Interviewer: On one face of this enzyme, a bacterial tRNA-specific adenosine deaminase, a lysine sits among greasy neighbours. What does a nanobody need to settle there? Here are the two chains.

Target: MTAPSFMDLALKAAEMAGKSGEVPIGCVIVLNNEVVATAGNRTLTDRDPTAHAEILAIRQATSAVGSERLIDCDLYVTLEPCTMCAGAISLARIRRLYYGAADPKGGAVESGVRFFASKTCHHVPEVYSAVGETEAATLLRDFFKARR

Starting nanobody: DVQLVESGGGLVQAGGSLRVSCAASGRTSILIVFGWFRQAPGKEREFVAAILPDFDITYYADSVKGRFTISRDSAKNTVYLQMNSLKPEDTAVYYCAAAKYWNVVNGLRPSSFHYWGQGTQVTVSS

Predicted starting complex, target first:
């Protein structure tokens, strides 16, 4: 069997978060073609409004690689990062950001405040949007339908 | 700072079943992959099964597929290998292993794993 893509892995982490009752957002961080962090959303589980998949994955990656700077790392996330997570991605010096579905209501990369264009943003990752977009959007839509 | 301890090995007759366990302790939050390997006398350590619990992904060696099941109890940081329809060829020391990085292409080799248990003997008699 062929190996899953890194966005496929982020989508699987999102699905696992959804099965736990969380908004199905997943994130993986990659260094030298190796996954060094994986997380799903945990805001309800941890009772922590900042426990987004990106934040948790960044914390795991810095611990695993032994550095606060993730300069050569690529971050894959299933939903467009919000302002908080875009800021964290910049502070971590992430090399490339890949995201799946756009988030017009809460996203901050191509939507909303567009944080990486801000004067106070000192590090800008390369950004690749719409990676696995249909699957990411479907997972979110199905999650919210089931909770109506 | 991560320790892996296997248990549950023993002697079983061909066709029987056995479950081995691997308890992980220490800094287990950095672990991405858990695996089982085995080594028969005079042979190299070979891959048996792996689980990536955060992705709900499992892998099995062809020789055990359909007979062995790897699973994880996340609350207890314990990985299990359920071995059914055991054959004399399954006789080996079974090692639990874990990795904090995972290469999606070739990360199931022994060299890809950072932490190892001491092994537990499984013997399958005719």
């Amino acid at each position: 069997m062929t190996a899953p893509s890194f966005m496929d892995l982020a989508l699987k982490a999102a699905e696992m978060a959804g099965k736990s009752g969380e908004v199905p957002i997943g994130c993986v961080i990659v260094l030298n073609n190796e996954v060094v962090a994986t997380a799903g959303n945990r805001t309800l589980t941890d009772r922590d409004p900042t426990a987004h998949a990106e934040i948790l994955a960044i914390r795991q990656a810095t611990s695993a690689v032994g550095s606060e700077r993730l300069i050569d790392c690529d971050l894959y996330v299933t939903l467009e990062p919000c302002t908080m997570c875009a800021g964290a991605i910049s502070l971590a010096r992430i090399r490339r950001l890949y995201y799946g579905a756009a988030d017009p209501k809460g996203g901050a990369v191509e939507s909303g405040v567009r944080f990486f264009a801000s004067k106070t943003c000192h590090h800008v990752p390369e950004v690749y949007s719409a990676v696995g977009e249909t699957e990411a959007a479907t997972l979110l839509r199905d999650f919210f339908k089931a909770r109506r | 700072d991560v320790q892996l301890v296997e248990s549950g090995g023993g002697l079983v007759q061909a066709g029987g079943s056995l479950r081995v366990s691997c308890a992980a302790s220490g800094r287990t939050s950095i672990l991405i992959v858990f695996g089982w390997f085995r080594q028969a006398p005079g042979k190299e350590r070979e891959f048996v099964a792996a689980i990536l619990p955060d992705f709900d992904i499992t892998y099995y060696a062809d020789s055990v597929k359909g007979r062995f099941t790897i699973s994880r109890d996340s609350a207890k940081n314990t990985v299990y290998l359920q071995m059914n329809s055991l054959k004399p060829e399954d006789t080996a020391v079974y090692y639990c292993a874990a990795a904090k990085y995972w290469n999606v292409v070739n990360g199931l080799r022994p060299s890809s794993f950072h932490y190892w248990g001491q092994g537990t003997q499984v013997t399958v008699s005719s």

Designer: That lysine is Lys12, with the target's Leu9, Ala13 and Val28 close by. In the starting model, the binder's Phe55 covers all four, and its Ile57 also rests on Lys12. Nearby, binder Ile32 and Tyr101 cover the target strand at Val35 and Val36. Numbers simply count along each chain. Everything we discuss, poses and outcomes alike, comes from a structure prediction model; no assay has tested any of it.

Interviewer: The first mutant carries I30E, in the binder's first loop. What happens?

Designer: It is predicted to bind far worse, so the start remains the running best. Ile30 only grazes the target's Gln60 and Ser63, and with Glu30 the model finds no reliable placement. Such light contacts don't explain so large a drop.

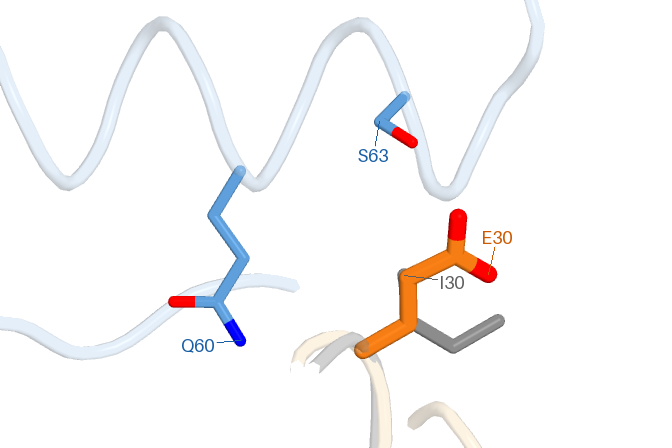
I30E laid onto the earlier design's pose, near target Gln60 and Ser63; old side chain gray, new one orange, target residues blue. Here and below, any dashes link polar atoms that lie close in one sampled model; only those that persist from model to model count as bonds in the text.

Interviewer: Same loop, a different substitution: R27T.

Designer: It ranks about level with the running best, and is not carried forward. Arg27 hydrogen-bonds to the target's Ser63, while Thr27 has no lasting contact. The likely inference is that this polar bond, at the interface's edge, adds little.

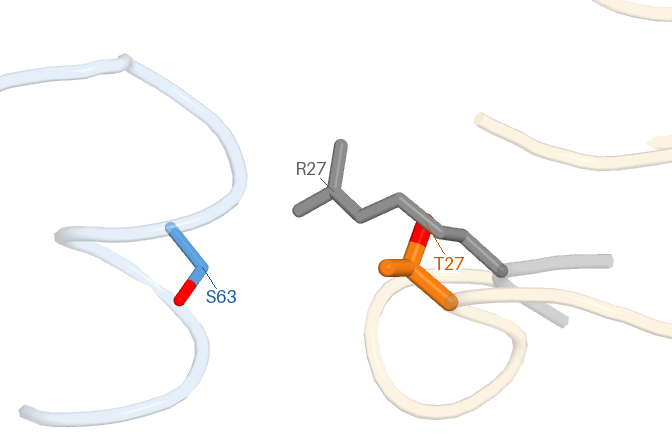
R27T beside target Ser63.

Interviewer: Next come three substitutions together in the third loop: K100R, N103Q and V105A.

Designer: The mutant underperforms badly in silico, and the running best stands. Lys100 skims target Val35, Val36 and Ala64, Asn103 skims Asn33 and Glu34, and Val105 has no steady contact. The variant has no trustworthy pose, so the contacts cannot say which change does the harm.

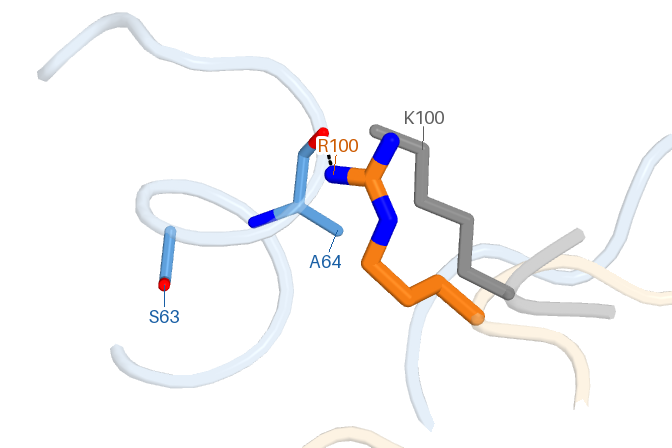
K100R, one of the three substitutions, near target Ser63 and Ala64.

Interviewer: And S29A, back in the first loop?

Designer: No real change is predicted, so the running best is kept. Ser29 lightly brushes the target's Gln60; Ala29 instead hydrogen-bonds to Gln60 through its own backbone. Since a backbone bond doesn't need the serine side chain, its hydroxyl is probably dispensable.

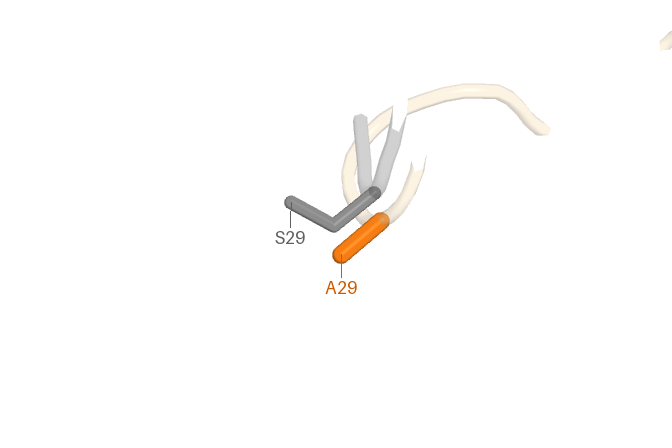
S29A in the first loop, with no target residue close enough to be drawn.

Interviewer: What about I32L, swapping one greasy side chain for another?

Designer: Predicted affinity falls sharply, and the substitution is dropped. Ile32 sits firmly against the target's Val35 and Val36, but Leu32 leaves the model without a dependable pose. Both side chains are nonpolar and equal in size, so shape may be what matters here.

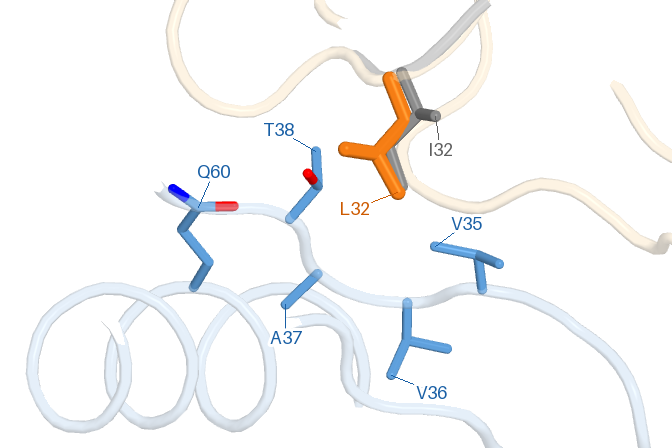
I32L against target Val35, Val36, Ala37, Thr38 and Gln60.

Interviewer: Another triple mutant: I57P and Y59H in the second loop, K100P in the third.

Designer: It ranks far worse, leaving the running best unchanged. Before the change, Ile57 lies on the target's Lys12, Tyr59 just reaches Pro4, and Lys100 skims Val35, Val36 and Ala64. Afterwards none of the three is confidently placed. Two new prolines may stiffen the loops unfavourably, but the blame can't be divided.

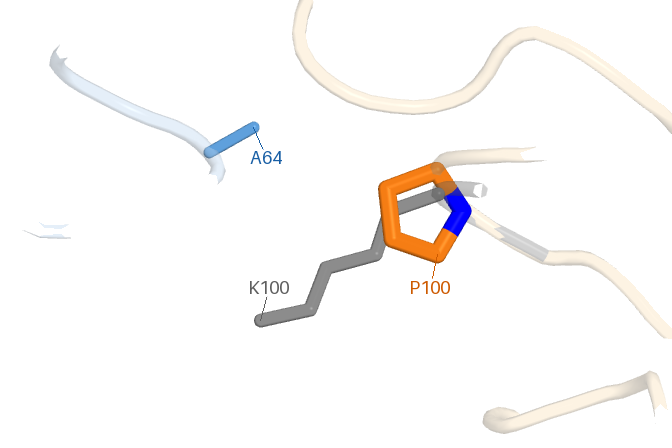
K100P, one of the three substitutions, laid onto the earlier design's pose near target Ala64.

Interviewer: Then Y101H, in the third loop.

Designer: That one is predicted to bind worse, though not by the widest margin, and is set aside. Tyr101 covers target Glu34, Val36, Ala64 and Val65, and its side chain hydrogen-bonds to the backbone of Ala64. With His101 the pose is no longer reliable. Histidine is smaller, so it may not span the same patch.

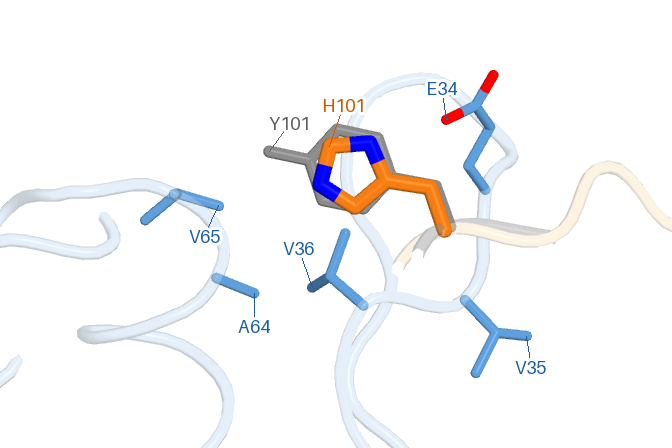
Y101H beside target Glu34, Val35, Val36, Ala64 and Val65.

Interviewer: Now I57R, alone, right by the lysine we began with.

Designer: The mutant is predicted to bind much more weakly, and Ile57 stays. Ile57 rests against Lys12 of the target; Arg57 has no confident position. The probable trouble is charge, since arginine brings a second positive group towards the lysine.

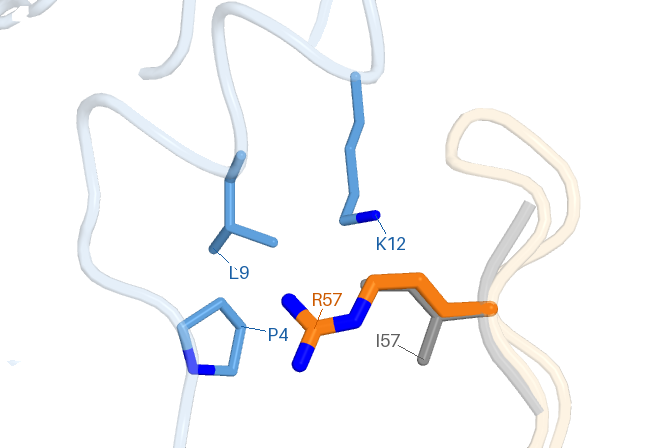
I57R laid onto the earlier design's pose near target Pro4, Leu9 and Lys12.

Interviewer: Position 30 again, this time I30L.

Designer: It falls far behind in silico, so Ile30 is retained. The original side chain only skims Gln60 and Ser63 on the target, and Leu30 gives no dependable pose. Leucine is as greasy as isoleucine, so polarity can't be the reason, and the contacts offer no other.

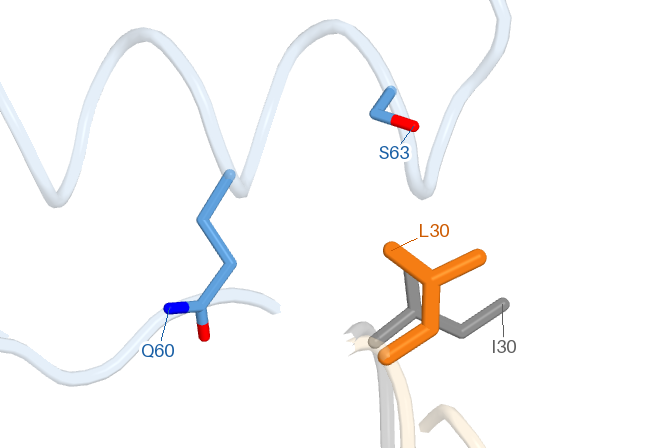
I30L near target Gln60 and Ser63.

Interviewer: F55E goes into the second loop, at the residue covering the greasy patch.

Designer: Predicted affinity drops heavily, and the running best keeps its phenylalanine. Phe55 nestles against target Leu9, Lys12, Ala13, Val28 and Thr38, whereas Glu55 has no credible placement. A charged group is probably costly among so many nonpolar neighbours, even with a lysine nearby.

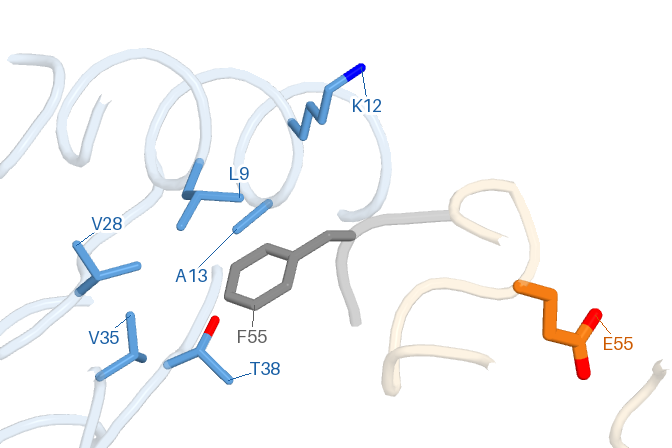
F55E laid onto the earlier design's pose near target Leu9, Lys12, Ala13, Val28, Val35 and Thr38.

Interviewer: And a gentler change there, F55Y?

Designer: Again the mutant ranks far worse, and it is not kept. The ring remains, yet the model can't settle Tyr55 over the five target residues that Phe55 covers. The one addition is a hydroxyl, so this patch may tolerate neither the extra polarity nor the extra bulk.

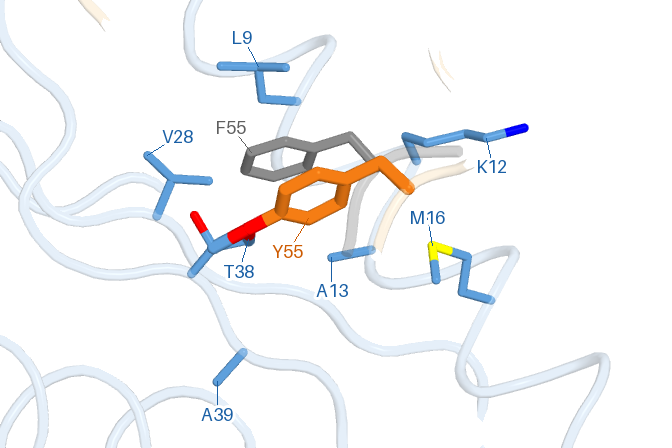
F55Y near target Leu9, Lys12, Ala13, Met16, Val28, Thr38 and Ala39.

Interviewer: Three at once: I30T and I32H in the first loop, V105F in the third.

Designer: The combination is predicted to bind far worse and goes no further. Ile32 gives up its firm place on target Val35 and Val36, Ile30 its light touch on Gln60 and Ser63, and Val105 had no steady contact to lose. Polar His32 suits a valine surface poorly, one may infer, but the three effects can't be separated.

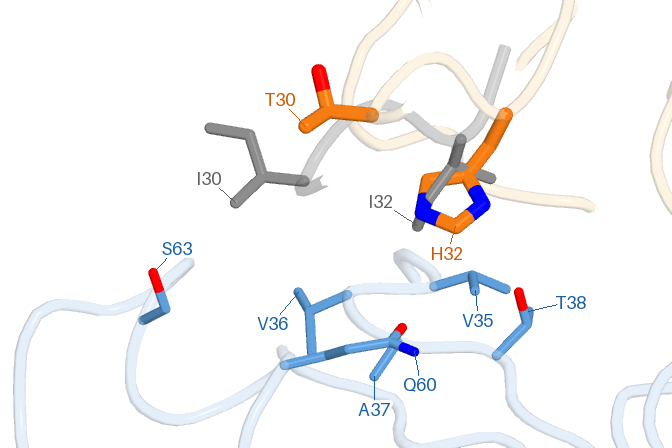
I30T and I32H, two of the three substitutions, near target Val35, Val36, Ala37, Thr38, Gln60 and Ser63.

Interviewer: D54A removes a charge from the second loop. How does it fare?

Designer: It outperforms the running best by a wide margin in silico and replaces it. Asp54 lies against the target's Thr38, and Ala54 still does. Elsewhere, binder Val104 now touches Pro4. Asp54 has no charged partner in the model, so losing its charge probably costs nothing and may relieve a penalty.

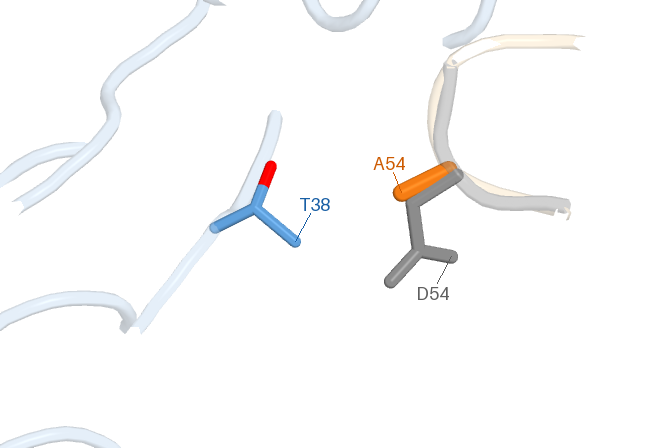
D54A beside target Thr38.

Interviewer: With Ala54 in place, V104P is tried in the third loop.

Designer: The mutant is predicted to bind better and becomes the running best. Val104 touches the target's Pro4; Pro104 keeps that contact and adds Phe6. A nonpolar ring plausibly suits those two greasy neighbours.

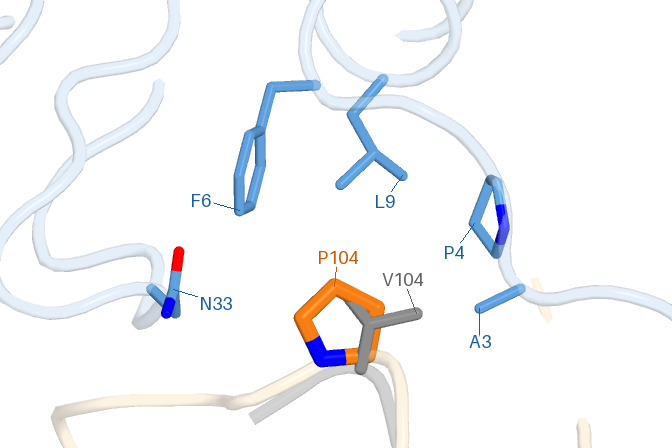
V104P near target Ala3, Pro4, Phe6, Leu9 and Asn33.

Interviewer: On top of that come I30N in the first loop, with Y101R and W102F in the third.

Designer: Together they rank better, and all three are carried forward. Arg101 keeps Tyr101's contacts with target Glu34 and Val36 but loses those with Ala64 and Val65. Phe102 preserves what Trp102 had: contact with Leu9 and a backbone-to-backbone hydrogen bond with Val35. Asn30 still only grazes the target. Hydrogen bonds from Arg27 to Ser63 and from Lys100 to the backbone of Ala64 disappear, so the contact tally doesn't explain the gain. Arginine's positive charge near Glu34 may help, but no single substitution can claim the credit.

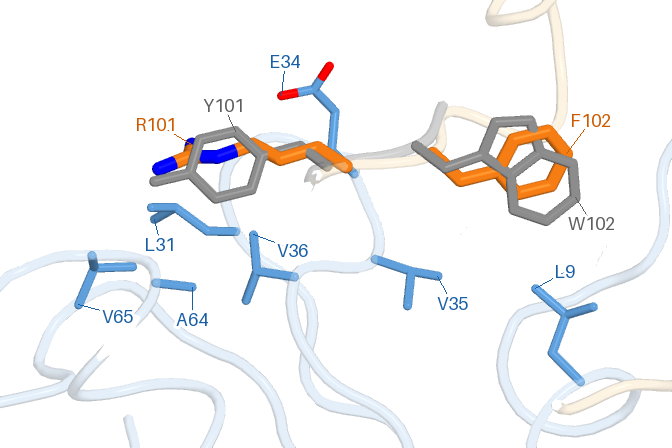
Y101R and W102F, two of the three substitutions, near target Leu9, Leu31, Glu34, Val35, Val36, Ala64 and Val65.

Interviewer: Then F102I, at the position just altered.

Designer: It is predicted to bind far more weakly, so Phe102 stays. Ile102 keeps the backbone bond with target Val35 but loses Leu9, and Pro104 loses Pro4. Arg101 gains a hydrogen bond to the backbone of Ala64, and Val105 gains contact with Ala3, without making up the difference. The aromatic ring seems to matter for covering Leu9.

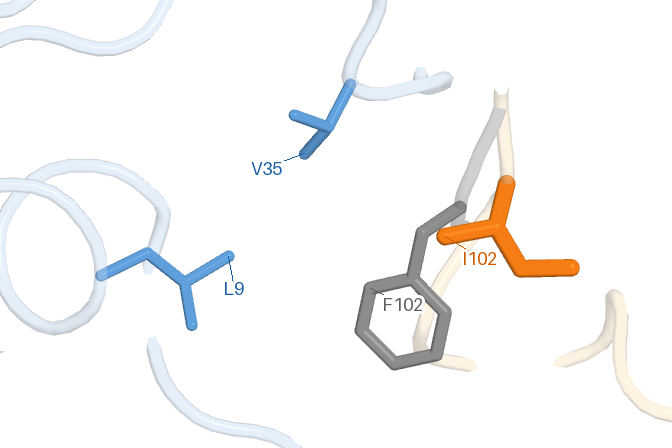
F102I near target Leu9 and Val35.

Interviewer: So which design ends up on top?

Designer: The one carrying D54A, V104P, I30N, Y101R and W102F. It ranks far better than the start, with a confidently modelled interface.

Final design: DVQLVESGGGLVQAGGSLRVSCAASGRTSNLIVFGWFRQAPGKEREFVAAILPAFDITYYADSVKGRFTISRDSAKNTVYLQMNSLKPEDTAVYYCAAAKRFNPVNGLRPSSFHYWGQGTQVTVSS

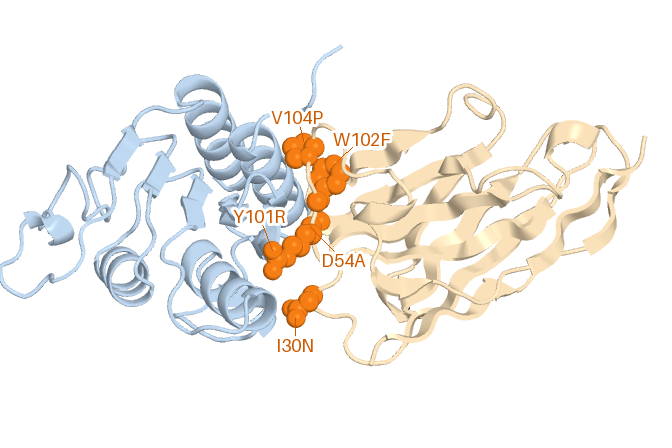
The whole final complex, target pale blue and binder pale orange, with the side chains that differ from the start as orange spheres.

Interviewer: What does this target want from a binder?

Designer: Above all, the predictions favor phenylalanine at 55, over Leu9, Lys12, Ala13, Val28 and Thr38; both glutamate and tyrosine fail there. They favor isoleucine at 32 against Val35 and Val36, since leucine alone fails, as does histidine in company. At 102 they favor an aromatic side chain on Leu9: tryptophan and phenylalanine both serve, isoleucine does not.

Around that core, proline at 104 suits Pro4 and Phe6, and a small uncharged residue at 54 suits Thr38. Asp56 is worth keeping, as the final model pairs it with Lys19 in a salt bridge and rests it on Met16, though no substitution tests it. Arginine at 101 is acceptable beside Glu34, but its own share of the gain is unknown.

The predictions advise against a positive charge at 57, next to Lys12. Position 30 calls for caution: glutamate and leucine each fail alone, while asparagine is accepted only alongside other changes. Positions 27 and 29 look permissive, at least for the one substitution tried at each.